Client: The target is an acylphosphatase from Rosistilla: MERIEVFYRGHVQGVGFRYNACEQADGLVVTGWVQNLPDRRVQMVAEGSVGDLKELLRRIDFSMSGNIRDKSVAWQAATGQLAPFQIKH

The starting nanobody, numbered sequentially along its chain, is: DVQLQASGGGSVQAGGSLRLSCVASQNINSFYYMGWYRQVPGSQRERVALINSRGTYYAGSVEGRFTISRDNAKNSIYLQMNNLKPEDSAVYYCRAFLRRGYWGQGTQVTVSS

Predicted starting complex, target first:
């Protein structure tokens, strides 16, 4: 079990990004959240198997490819304490 | 409101082929992506194939056998399904996404051994 913290930049707020990210997690075993930040970035924090986390990243990269200018990904030790993957307001 | 009309389902023996079509009520270049999902009774809908202006995405279970394509002039996407297996039997749904998700009516695919 691993953890990622991801920051997305681009045209990523007000476009259904968080809704899409949650849908792209369907069928994966992941916990965490996706959240709009005041500086116009989108933060994603997710915990799960390396395979599920990589697939989640792949799905979001594809489905929002026209909106994402860049992203940063940090791999971290999992806490095991996160709620099911959801939008955080 | 977005309307998606799927067609091309049917019954076929294992190893056979089918081609699904989905016509959108608006210009498909406006969507962030379109694609196909499928659902077996008692399960959630699962992603099969997606397409946008930059490329395609396939679920591992169908890669190499299924091909998604689009025709912008006809506002349509297609799913060519080759070497069909009994486990491909499902209701197939057309999907489009633009700020929210839109679903078409399902078309049944049945593959007999």
């Amino acid at each position: 079990m691993e953890r990622i913290e991801v920051f997305y930049r681009g045209h990523v707020q007000g476009v259904g990004f968080r809704y899409n990210a949650c849908e792209q997690a369907d069928g994966l075993v992941v916990t965490g959240w996706v959240q709009n930040l005041p500086d116009r970035r989108v933060q994603m924090v997710a915990e799960g198997s390396v395979g599920d986390l990589k697939e989640l990243l792949r799905r979001i990269d594809f489905s929002m490819s026209g909106n994402i200018r860049d992203k940063s990904v940090a791999w971290q030790a999992a806490t095991g304490q996160l709620a099911p993957f959801q939008i955080k307001h | 409101d977005v309307q998606l009309q799927a067609s091309g389902g049917g019954s076929v023996q294992a190893g056979g082929s089918l081609r699904l079509s989905c016509v959108a009520s608006q210009n498909i270049n406006s969507f962030y992506y379109m694609g196909w999902y499928r659902q077996v009774p008692g399960s959630q809908r699962e992603r099969v194939a997606l397409i946008n202006s930059r490329g395609t995405y396939y679920a591992g279970s169908v890669e190499g056998r299924f091909t998604i394509s689009r025709d912008n002039a006809k506002n349509s996407i297609y799913l060519q399904m080759n070497n069909l297996k009994p486990e491909d039997s499902a209701v197939y749904y057309c999907r489009a996404f633009l700020r929210r998700g839109y679903w078409g009516q399902g078309t049944q695919v049945t593959v007999s051994s």

Consultant: Every structure and outcome here is a computed prediction, not a measurement.

Client: Does N52Q/R54Y improve binding, or is it a liability? In CDR2, N52 rests on target F62 and hydrogen-bonds to its backbone and to S65, while R54 lies against S65.

Consultant: It's predicted to be a severe liability, with no reliable binding pose. The longer glutamine may misplace those hydrogen bonds, though either mutation could be responsible. The starting design remains the reference.

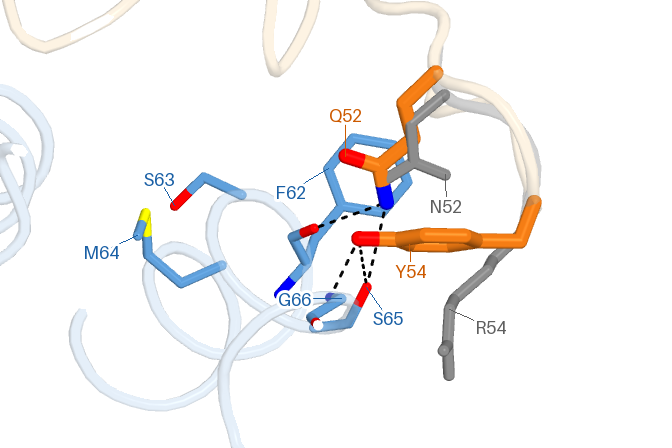
N52Q/R54Y near target F62 to G66, with old side chains gray, new ones orange and target residues blue. Throughout, dashed lines are the polar contacts of just the one model drawn; some don't hold up in repeat predictions, and the text doesn't count them.

Client: Judge G101M in CDR3, where the glycine only grazes target Y19: does binding drop?

Consultant: No, it holds steady in the prediction. Methionine settles against Y19, but the extra contact brings no clear benefit, so the reference stands.

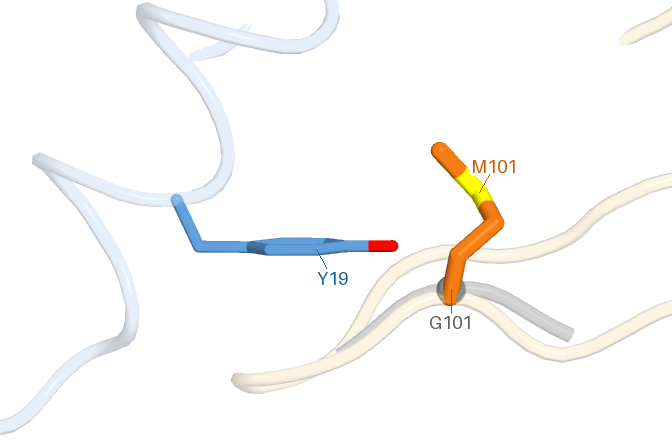
G101M beside target Y19.

Client: I'm thinking about Y32E/T56L. Y32 in CDR1 leans on target V15 and M64, and T56 in CDR2 brushes F62. Worth it?

Consultant: Probably not; binding is predicted to fall sharply, and no dependable pose emerges. Glutamate plausibly suits those greasy neighbours poorly, but its effect can't be separated from T56L.

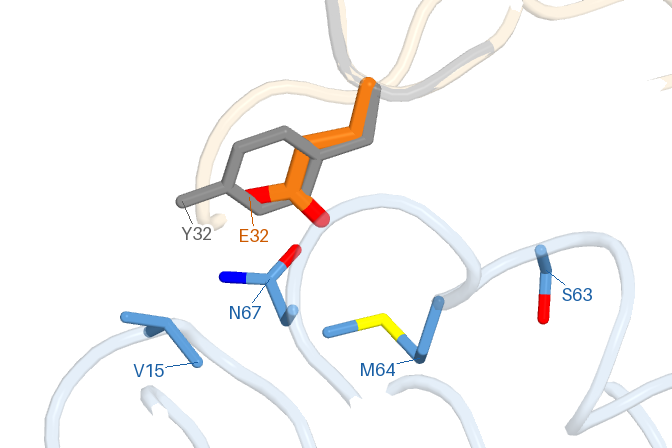
Y32E on the reference pose, near target V15, S63, M64 and N67.

Client: If I51L were made, would you call the result a stronger or weaker binder? This CDR2 isoleucine hardly reaches target F62.

Consultant: Much weaker, by prediction, with no convincing placement on the target. So faint a contact doesn't explain that; perhaps isoleucine's shape supports the loop.

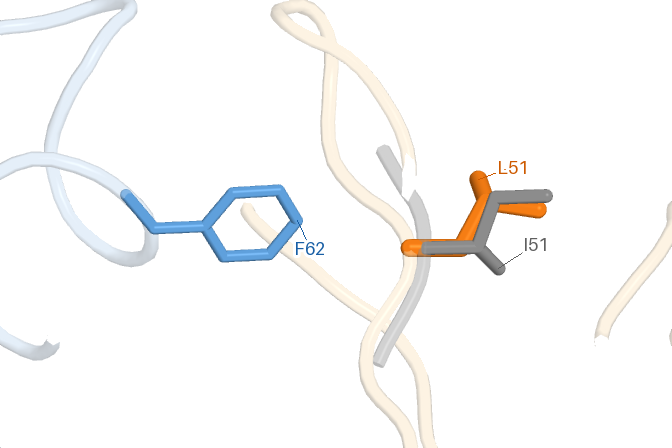
I51L on the reference pose, beside target F62.

Client: Does G55L/R95Y help or hurt? G55 in CDR2 skims target F62, and R95 in CDR3 forms a salt bridge with E23.

Consultant: It's predicted to hurt badly, leaving the pose uncertain. Tyrosine can't supply the positive charge, and leucine may strain a turn that needs glycine's flexibility. Either could be enough.

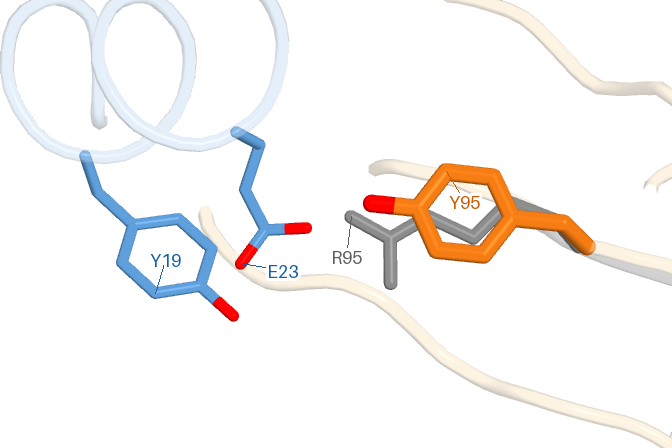
R95Y near target Y19 and E23.

Client: Judge Y32F/R100E: does binding drop? Y32 sits against target V15 and M64, while R100 in CDR3 has no lasting target contact.

Consultant: Yes, predicted binding drops steeply, and the complex has no trustworthy arrangement. The pair removes a hydroxyl and reverses a charge, but the contacts don't show why either would matter so much.

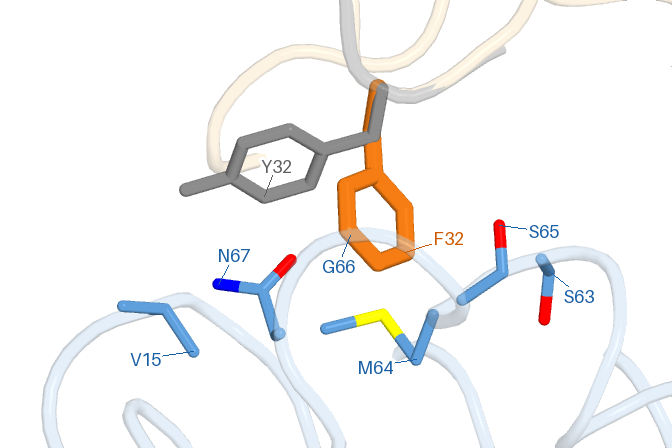
Y32F on the reference pose, near target V15 and S63 to N67.

Client: What about Y32F/T56S, at that same tyrosine and the threonine that brushes target F62? Worth it?

Consultant: Probably not; a large loss is expected, again without a reliable pose. Every design changing Y32 has fared badly, which suggests the tyrosine matters, though each carries a second mutation.

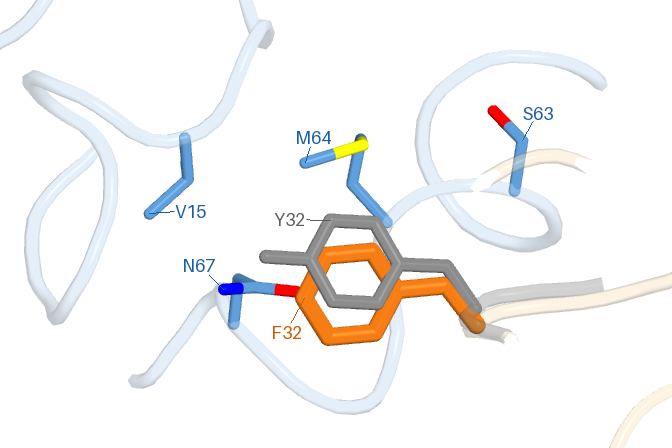
Y32F on the reference pose, near target V15, S63, M64 and N67.

Client: With L50K, would the binder be stronger or weaker? L50 in CDR2 presses against target F62.

Consultant: Far weaker in the prediction, with no settled binding mode. Lysine would bring a charge to a hydrophobic contact, near the target's positive R59, so this position probably needs a nonpolar side chain.

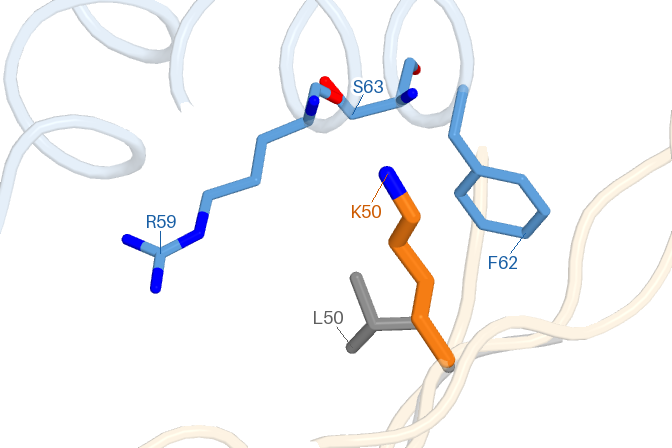
L50K on the reference pose, near target R59, F62 and S63.

Client: Is Y57R/L98A an improvement or a liability? Y57 in CDR2 hydrogen-bonds to target E55 and R59 and lies against R58, R59 and F62. L98 in CDR3 makes no consistent contact.

Consultant: A major predicted liability, yielding no credible pose. Target R58 and R59 may repel another arginine, although L98A could also disturb its own loop.

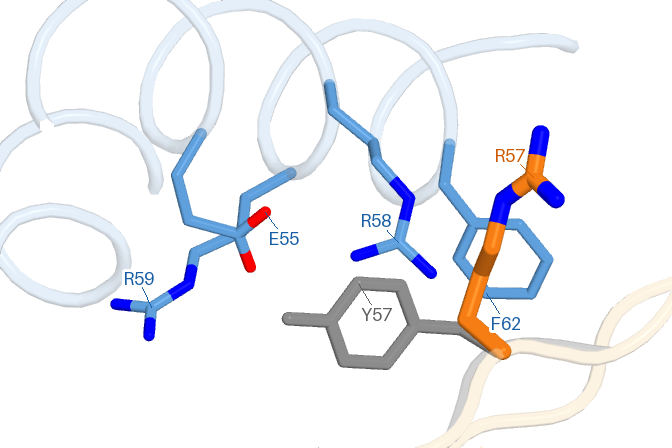
Y57R on the reference pose, near target E55, R58, R59 and F62.

Client: Judge Y33P/R100N: does binding fall? Y33 in CDR1 hydrogen-bonds to target N20, E23 and Q24 and rests on S63. R100 has no regular partner.

Consultant: Yes, it's predicted to fall a long way, and the pose is unresolved. Proline removes the aromatic ring and constrains the backbone, a plausible cause, but R100N may contribute.

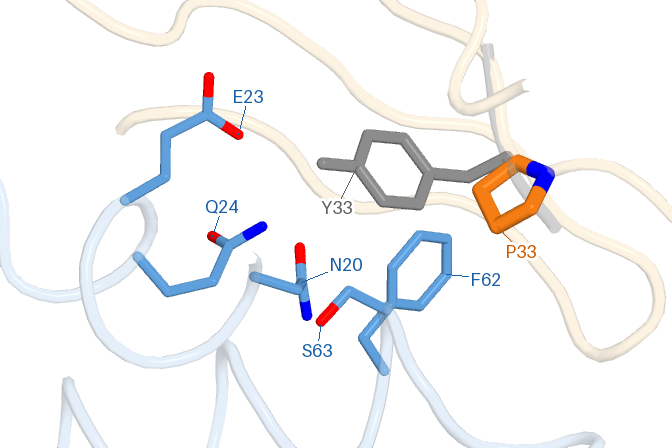
Y33P on the reference pose, near target N20, E23, Q24, F62 and S63.

Client: I'm considering R99G in CDR3, where the arginine leans on target V15. Worth it?

Consultant: Probably, yes. A gain in binding is predicted, and this becomes the reference. Glycine only grazes V15 and G16, so added contact isn't the explanation. Shedding a bulky, charged side chain may let the loop sit more comfortably.

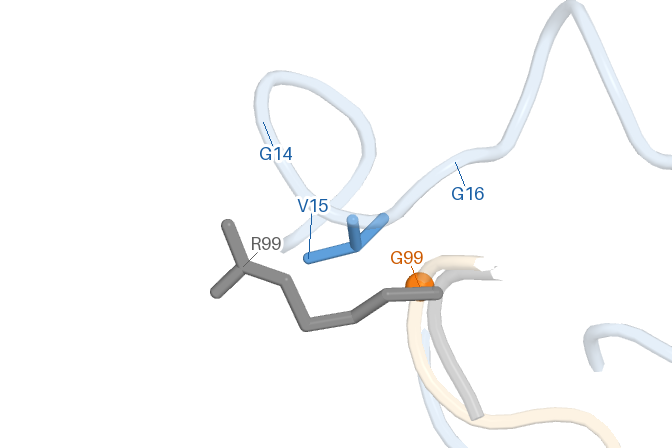
R99G near target G14, V15 and G16.

Client: If L50M/Y57L were added, would it be stronger or weaker? Both residues touch target F62, and Y57 also lies against R59 and hydrogen-bonds to it and E55.

Consultant: Stronger, as modelled, so both mutations enter the reference. M50 keeps the F62 contact, while L57 meets R58 and F62 without the tyrosine's hydrogen bonds. Nonpolar fit around F62 seems to count for more than those bonds, though neither mutation can take sole credit.

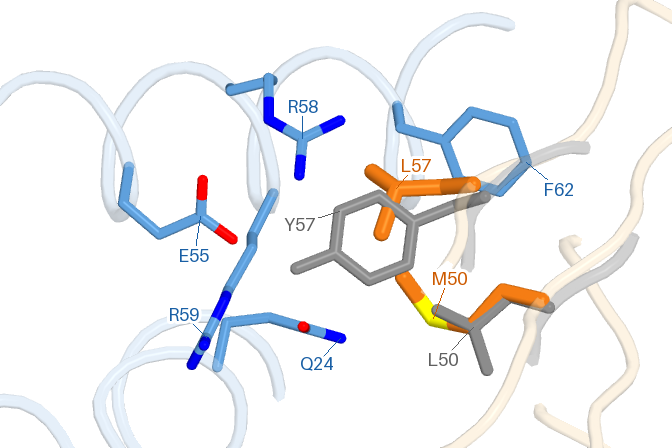
L50M/Y57L near target Q24, E55, R58, R59 and F62.

Client: Does L57F/G101M improve binding, or is it a liability? L57 rests on target R58 and F62, and G101 is just within reach of Y19.

Consultant: It improves predicted binding and becomes the reference. F57 spans R58, R59 and F62, and M101 lies against Y19 and E23. The backbone of binder Y58 gains a hydrogen bond to target R58, while binder Y32 loses touch with M64. G101M alone was neutral earlier, which points to the broad phenylalanine ring, but the surrounding sequence has changed since.

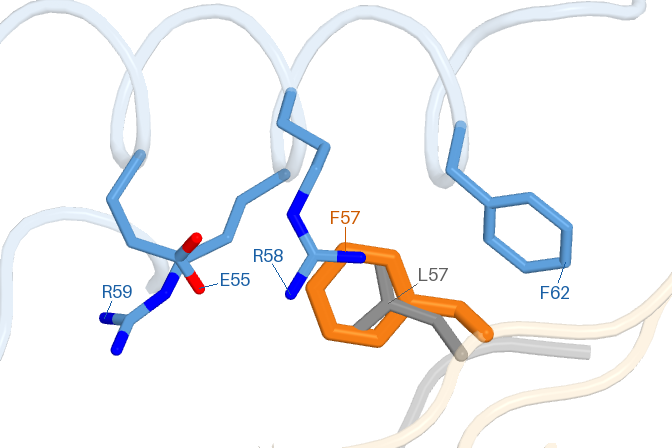
L57F near target E55, R58, R59 and F62.

Client: Judge I51V/G99R: does binding drop? I51 skims target F62, and G99 lightly touches V15, G16 and Y19.

Consultant: Yes, it drops in the prediction, so the reference stays. V51 still only skims F62, R99 leans on V15 again, and binder Y32 regains M64. More contact evidently needn't help. The loss fits the earlier preference for glycine at 99, though I51V may share the blame.

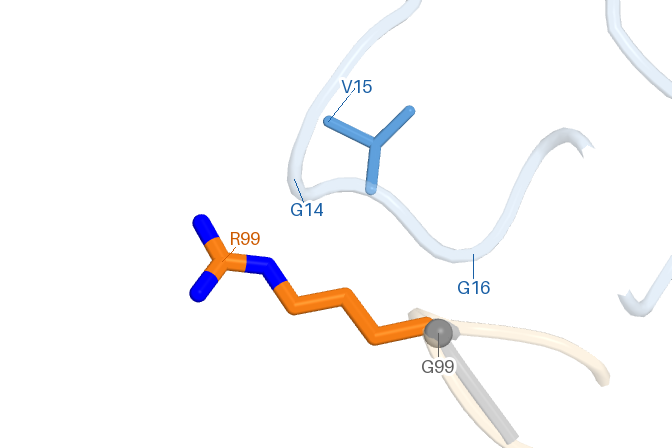
G99R near target G14, V15 and G16.

Client: Is N52L/R95L worth it? N52 rests on target F62 and hydrogen-bonds to its backbone and S65, while R95 pairs with E23.

Consultant: Probably not; predicted binding falls heavily, with no dependable pose. Leucine can form neither the hydrogen bonds nor the salt bridge. Both positions have now fared badly in different pairings, but neither is tested alone.

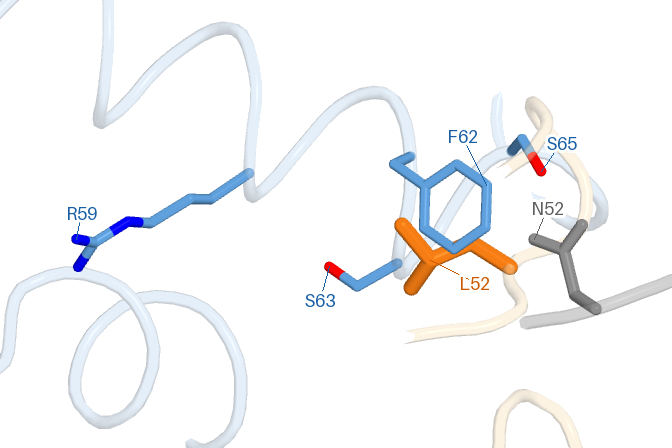
N52L on the reference pose, near target R59, F62, S63 and S65.

Client: Would Y33V/G55N make a stronger or weaker binder? Y33 now hydrogen-bonds to target N20 and Q24 and lies against N20 and S63. G55 brushes F62.

Consultant: Much weaker, by prediction, and its placement is uncertain. Valine may be too short to fill the ring's space, or the CDR2 turn may need its glycine.

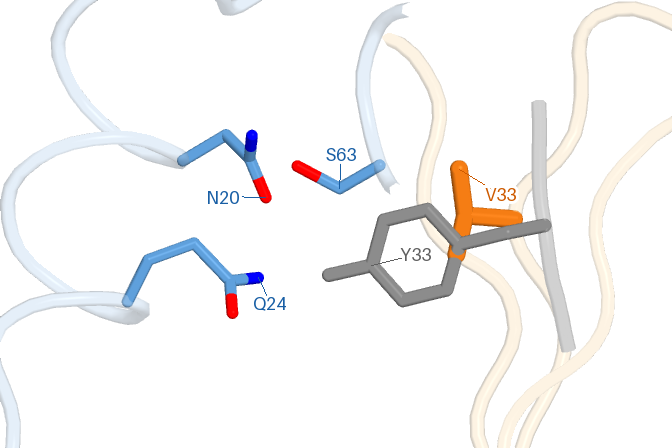
Y33V near target N20, Q24 and S63.

Client: Does Y33F/M101G help or hurt? Y33 has those same contacts with target N20, Q24 and S63, and M101 rests on Y19 and E23.

Consultant: Neither; it's predicted to be neutral, and the reference stays. F33 keeps the S63 contact but loses the hydrogen bonds, and G101 only grazes Y19. Binder Y32 picks up N67, while framework R47 loses its hydrogen bond to the backbone of target E23. Set beside proline and valine, this suggests the ring at 33 matters more than its hydroxyl.

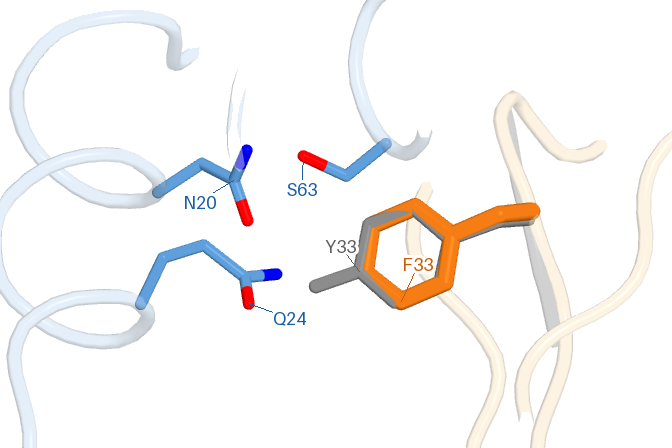
Y33F near target N20, Q24 and S63.

Client: Which design is best overall, and what does this target want?

Consultant: The best carries L50M/Y57F/R99G/G101M, with a confidently modelled interface and far better predicted binding than the start: DVQLQASGGGSVQAGGSLRLSCVASQNINSFYYMGWYRQVPGSQRERVAMINSRGTFYAGSVEGRFTISRDNAKNSIYLQMNNLKPEDSAVYYCRAFLGRMYWGQGTQVTVSS

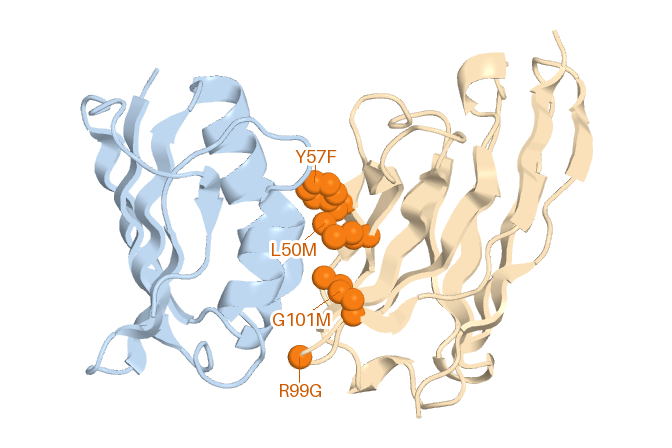
The whole final complex, with the target pale blue, the binder pale orange and side chains that differ from the start as orange spheres.

Consultant: The predictions favor nonpolar side chains around target F62: methionine or leucine at binder 50, and phenylalanine at 57, which also covers target R58 and R59. They favor an aromatic ring at 33 against target S63, and glycine over arginine at 99 near V15. Methionine at 101 appears optional.

They also support keeping binder N52 for hydrogen bonds to the F62 backbone and S65, R95 for the salt bridge to E23, and Y32 against V15, although that evidence comes from paired mutations. Binder R47, against target Q24 and R59, and F97, against G16, Y19, N20 and M64, help form the modelled interface but are untested.

The predictions argue against positive charge at 50 and probably 57, and against disturbing I51 or G55, where even a faint target contact is no sign that the position is free to change.